# Mutations in a nanobody modelled against an Undibacterium phospholipid transport protein

The target is the phospholipid transport system transporter-binding protein from Undibacterium.

Target sequence: MYTVTGELSHDNANAVVAAGLSAIAAGQSAFDLSALTKIDSSAVAVMIAWQRQAIQKGVQLQFSGYSASLLSLLALYGLNEQFQLHTPERH

Starting nanobody, numbered sequentially along the chain: QVQLVETGGGLVQPGGSLRLSCTASGFTLSSEILTWYRQAPGKQRELVAVIPGEENGPNYTDSVRGRFTISRDNTKNMVYLQMNSLKPEDTAVYYCNVISDNSWGQGTQVTVSS

All structures and binding effects described here are predicted by computation, and none has been measured.

## S100P

The S100P variant loses much of its predicted affinity. Ser100, in CDR3, only grazes target Asn14, yet the mutant has no reliable binding pose. Proline may distort the loop that positions neighbouring Ile99. The starting nanobody remains the current lead.

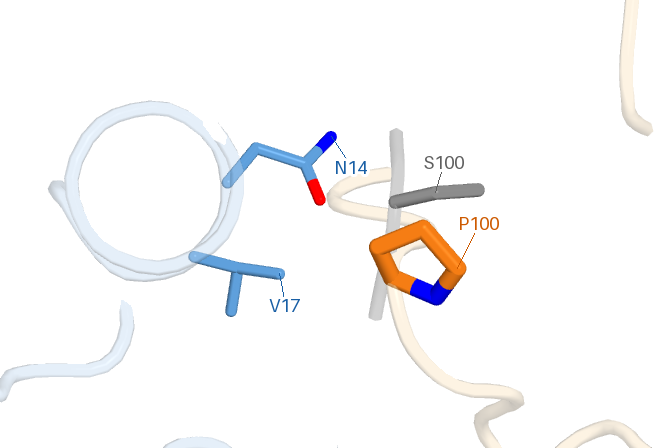
S100P near target Asn14 and Val17, with the old side chain gray, the new one orange and target residues blue. Each close-up shows one of several predicted models, with close polar atoms joined by dashes; the discussion ignores those that don't recur across predictions.

## S31G+I33Y+I99V+N102D

S31G+I33Y+I99V+N102D leaves the nanobody a much weaker predicted binder. In the current lead, Ile33 of CDR1 rests against target Ile48, Ala49 and Arg52, while Ile99 covers target Val17 and Ala45. Resizing both hydrophobic side chains may spoil the fit, but the mutant cannot be placed confidently and no single mutation can be blamed.

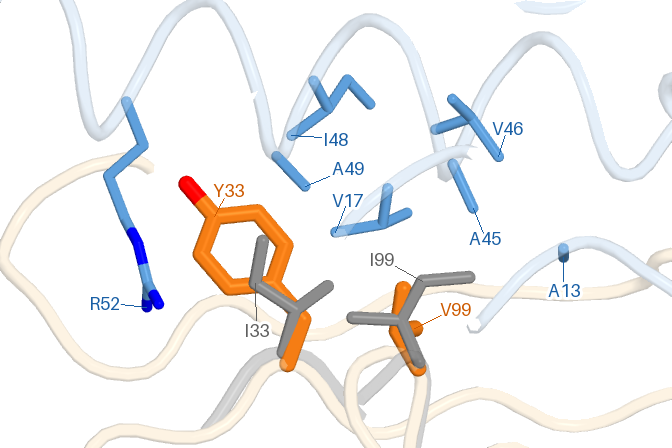
I99V and I33Y overlaid on the earlier pose, with target Val17, Ala45, Ile48 and Arg52.

## S31R

The S31R variant is predicted to bind far more weakly than the current lead. Ser31, in CDR1, makes a backbone hydrogen bond with target Arg52. The mutant has no dependable pose, possibly because it brings a long, positive side chain close to another positive charge.

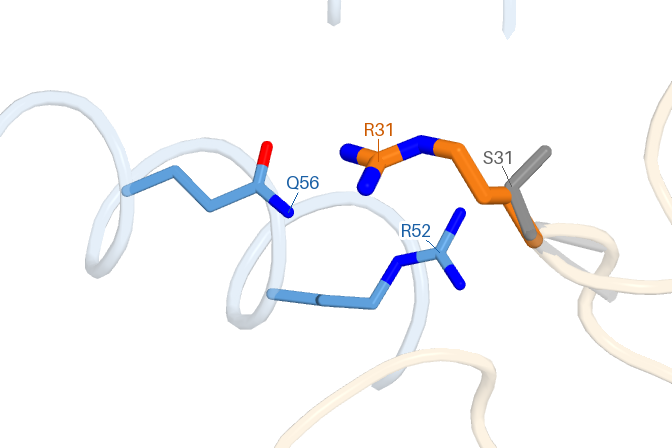
S31R overlaid on the earlier pose, with target Arg52 and Gln56.

## I33P+S100Y

When I33P+S100Y is introduced into the current lead, modelled binding is greatly weakened. No convincing complex emerges. Proline could disturb the backbone and remove Ile33's packing against the target helix, although the bulky tyrosine in CDR3 may also contribute.

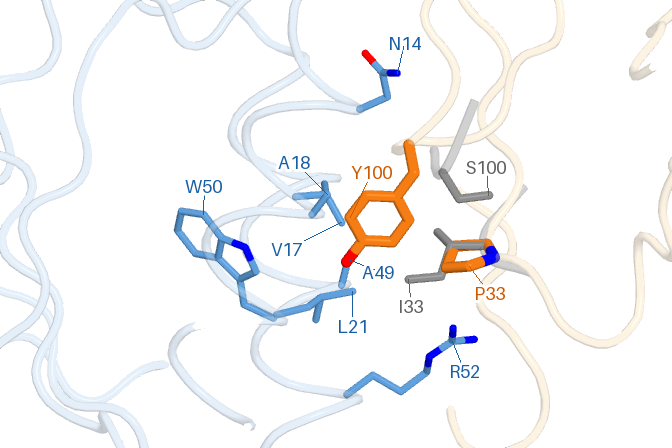
I33P and S100Y overlaid on the earlier pose, with target Val17, Leu21, Ala49 and Arg52.

## I33K

With I33K in the nanobody, predicted affinity falls sharply. The pose becomes uncertain. Lysine puts a charge where isoleucine meets target Ile48, Ala49 and Arg52, which probably suits neither the nonpolar patch nor the arginine.

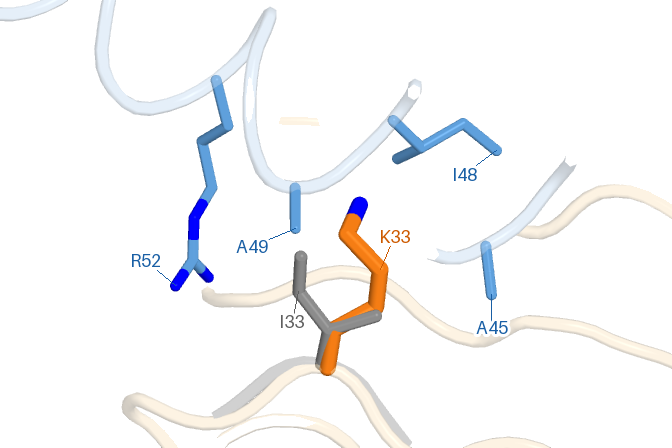
I33K overlaid on the earlier pose, with target Ile48, Ala49 and Arg52.

## G53Q+D101T

The G53Q+D101T variant suffers a large loss of computed affinity. Gly53 in CDR2 and Asp101 in CDR3 merely brush target Arg52 and Asn14, respectively. These marginal contacts do not explain why the design lacks a reliable pose.

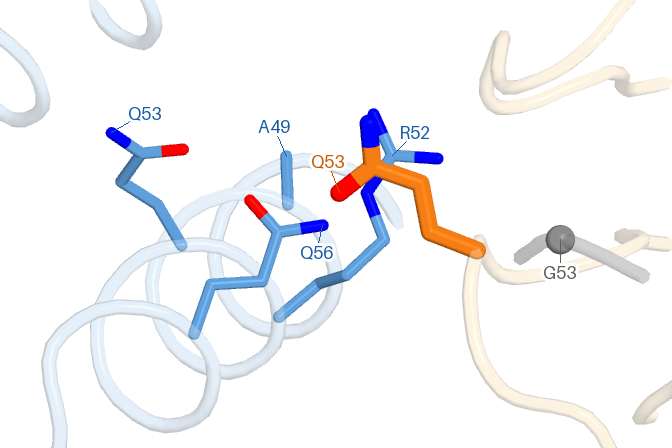
G53Q overlaid on the earlier pose, with target Arg52, Gln53 and Gln56.

## D101L+N102P

D101L+N102P makes the nanobody a far weaker binder in the prediction. Binder Asn102 originally lies against target Asn14, which Asp101 only skims. The mutant's placement is unresolved, perhaps because proline restricts the CDR3 backbone.

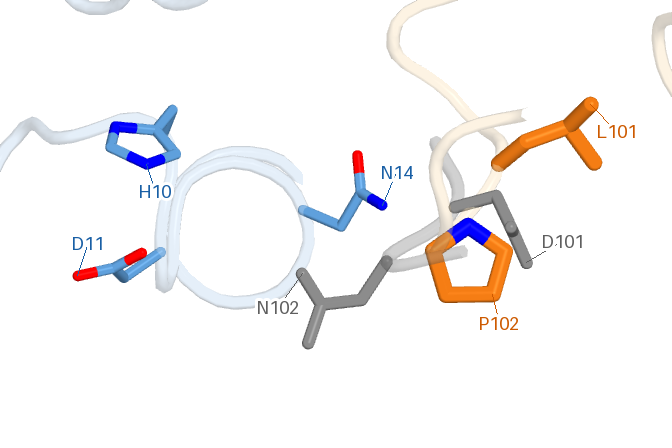
N102P and D101L near target His10, Asp11 and Asn14.

## D101Q+N102G

The D101Q+N102G variant is a stronger predicted binder than the current lead, and replaces it. Both new residues only graze target Asn14, so added contact does not explain the gain. Glycine may relax the loop, or removing the aspartate charge may help.

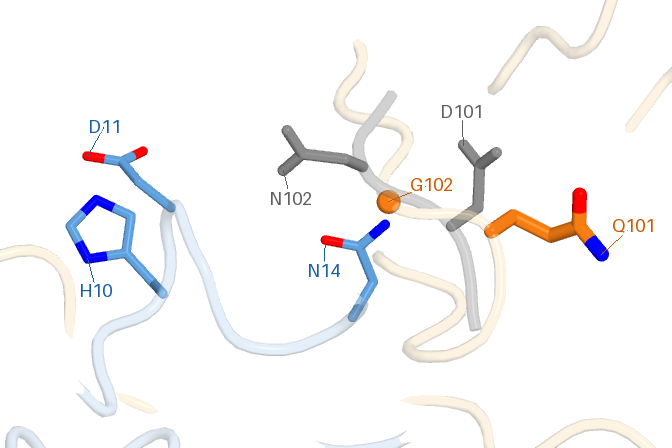
N102G and D101Q near target His10, Asp11 and Asn14.

## S31I+N59S+S100D+G102P

When S31I+N59S+S100D+G102P enters the current lead, predicted binding is severely weakened. The mutations alter Ser31, bonded to target Arg52, and shorten Asn59, which touches target Leu79. Proline at binder position 102 again accompanies an uncertain pose, though its effect is not isolated.

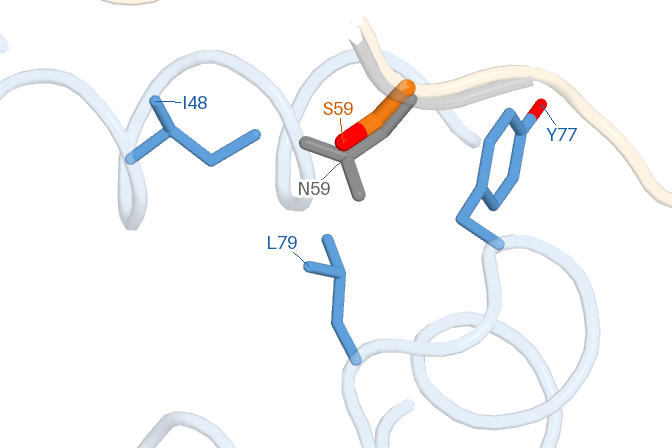
N59S overlaid on the earlier pose, with target Ile48, Tyr77 and Leu79.

## P52E+G102Q

With P52E+G102Q in place, computed affinity roughly holds. In CDR2, Glu52 keeps proline's contact with target Ile48 but loses the backbone hydrogen bond to target Arg52. Binder Gln102 meets target Asp11 and Asn14 and hydrogen-bonds to the Asp11 backbone. The gains and losses may cancel, and the design is not carried forward.

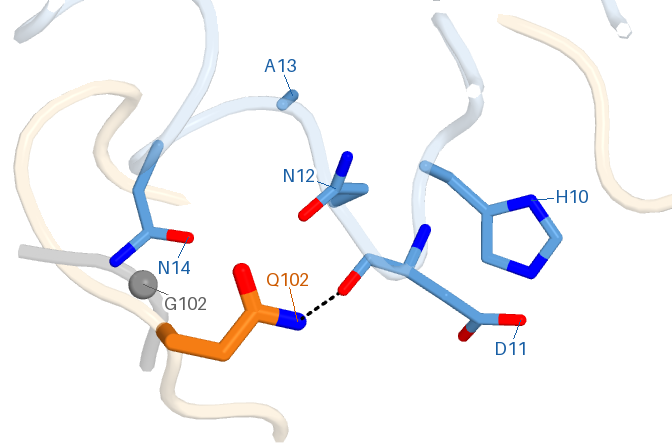
G102Q near target His10, Asp11 and Asn14.

## N59W

The N59W variant loses a great deal of predicted affinity. Asn59, in CDR2, sits against target Leu79. Tryptophan yields no trustworthy pose, suggesting that its ring system is too large for this site.

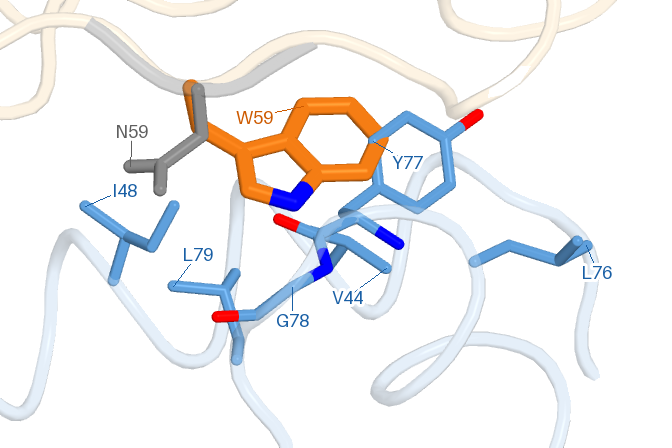
N59W overlaid on the earlier pose, with target Ile48, Tyr77 and Leu79.

## N59V

N59V leaves the nanobody a much stronger predicted binder and joins the current lead. Valine retains the contact with target Leu79 and also reaches target Tyr77. A compact, branched hydrocarbon probably matches these hydrophobic neighbours better than a polar amide, which is costly to shield from water.

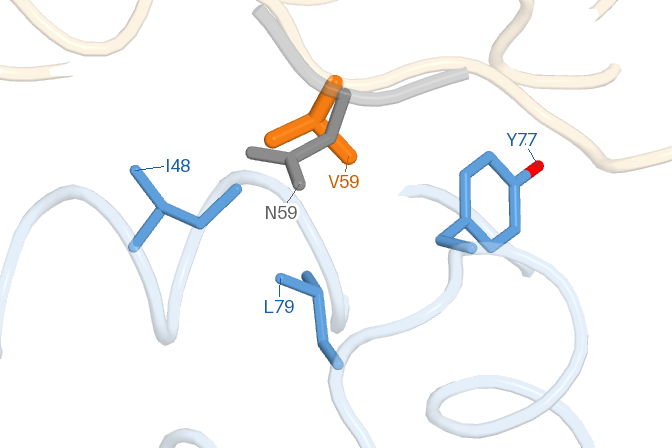
N59V near target Ile48, Tyr77 and Leu79.

## S31G+I33L+P52E+E55G

The S31G+I33L+P52E+E55G variant is predicted to bind more strongly than the current lead, and all four mutations are kept. Binder Gly31 preserves the backbone hydrogen bond to target Arg52. Leu33 stays on target Ile48 and Ala49 but leaves that arginine, while binder Glu52 now lies against it, giving up proline's backbone bond and contact with target Ile48. Gly55 loses a glancing contact with target Ile55. A negative charge near the arginine may help, but no salt bridge is modelled and the credit cannot be divided.

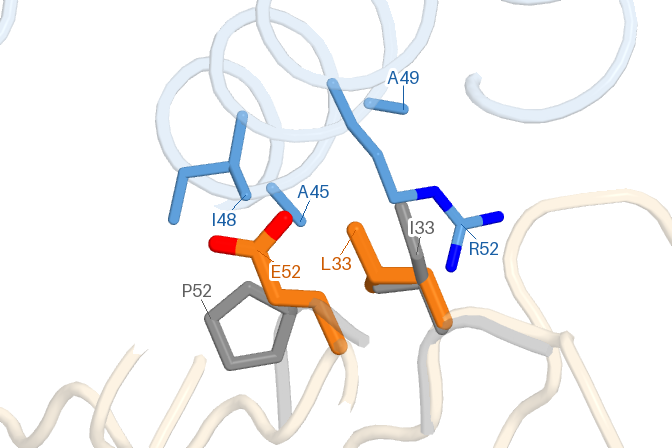
I33L and P52E near target Ile48, Ala49 and Arg52.

## I99F+G102S

When I99F+G102S is added to the current lead, modelled binding is greatly weakened. Binder Ile99 covers target Val17, Ala45 and Ala49. Phenylalanine keeps these and extends to target Ala13, Asn14 and Val46, and both it and Gln101 gain backbone hydrogen bonds to that asparagine. Ser102 remains peripheral. The broader contact does not account for the loss, although the ring may crowd the target helices.

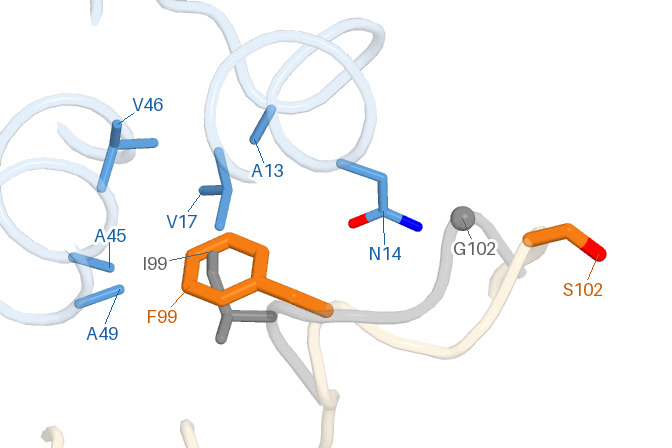
I99F and G102S near target Asn14, Val17, Ala45 and Val46.

## E32K+L33V+V59L+I99V

With E32K+L33V+V59L+I99V, expected affinity drops steeply. Val59 in the current lead touches target Ile48, Tyr77 and Leu79, whereas leucine retains only Leu79, suggesting that shape matters as well as hydrophobicity. Binder Val99 trades target Ala49 for Val46, Val33 keeps leucine's partners, and Lys32 loses a faint contact with target Arg52. Glu52 gains contact with target Ile48 without rescuing the design.

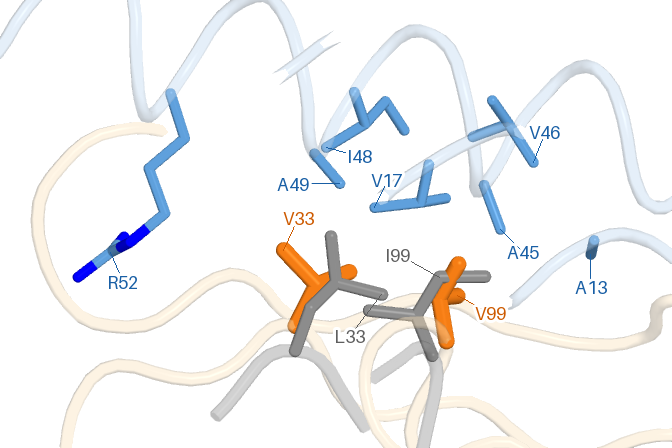
I99V and L33V near target Val17, Val46, Ile48 and Ala49.

## L33W+S100Y

The L33W+S100Y variant gives up much of the current lead's predicted affinity. Trp33 adds target Arg52 to leucine's contacts, and Tyr100 reaches target Val17 and Leu21. However, binder Val50 loses contact with target Ile48, so the larger rings may prop the surfaces apart.

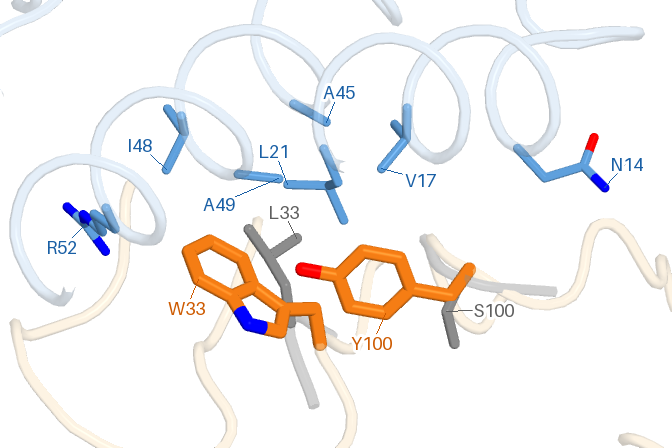
L33W and S100Y near target Val17, Leu21, Ile48 and Arg52.

## L33D+E52D+N56G+V59N

L33D+E52D+N56G+V59N produces a far weaker predicted binder. Asp33 forms a salt bridge with target Arg52 but abandons target Ile48 and Ala49, and Asn59 keeps only target Leu79. Binder Asp52 stays against the arginine, joined by Glu54, while position 56 has no steady contact before or after. The new ion pair apparently cannot repay the lost hydrophobic packing.

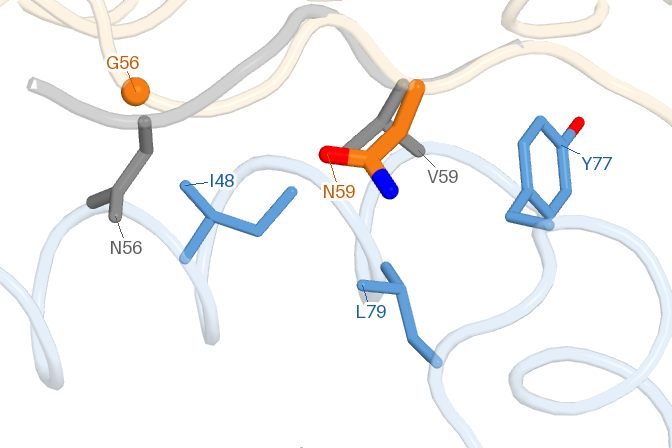
V59N and N56G with target Ile48, Tyr77 and Leu79.

## S31G+I33L+P52E+E55G+N59V+D101Q+N102G

The best design combines these retained mutations. It has a confidently modelled interface and is predicted to bind far better than the starting nanobody.

Final sequence: QVQLVETGGGLVQPGGSLRLSCTASGFTLSGELLTWYRQAPGKQRELVAVIEGEGNGPVYTDSVRGRFTISRDNTKNMVYLQMNSLKPEDTAVYYCNVISQGSWGQGTQVTVSS

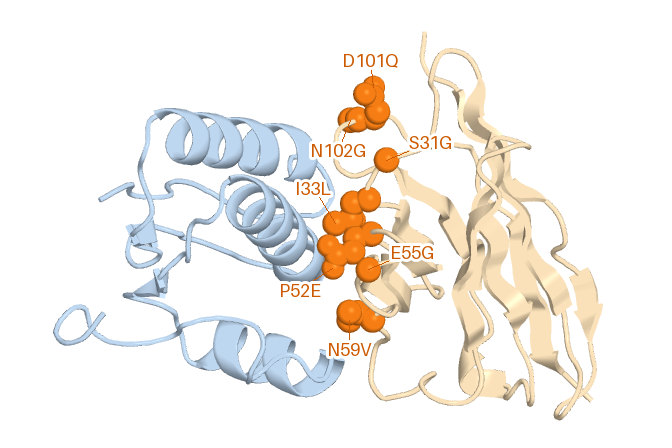
The final complex, with the target pale blue, the binder pale orange and side chains that differ from the start as orange spheres.

The predictions favor moderately sized aliphatic side chains on the target's hydrophobic surface. Binder Val59, against target Ile48, Tyr77 and Leu79, has the clearest support. Leucine or isoleucine at position 33 covers target Ile48 and Ala49, Val50 also meets Ile48, and Ile99 covers target Val17, Ala45 and Ala49. Near target Arg52, a small residue at binder position 31 keeps the backbone hydrogen bond, and glutamate is accepted at 52. In CDR3, Gln101 and Gly102 are favored as a pair.

The nanobody framework carries the rest of the modelled interface, though alternatives there are untested. Leu47 lies on target Ser41, Val44, Ala45 and Tyr77, with Thr61 also on that tyrosine. Asp62 and Arg65 hydrogen-bond to the backbone of target Leu76, Tyr37 meets target Ser42, and Arg45 and Trp104 contact target His10.

The predictions disfavor positive charge at binder positions 31 and 33, proline at 100 and tryptophan at 59. Designs with aromatic residues at 33, 99 or 100, or proline at 33 or 102, also fare poorly, although these appear only alongside other mutations. Against this target, a close fit appears to matter more than a broader contact area.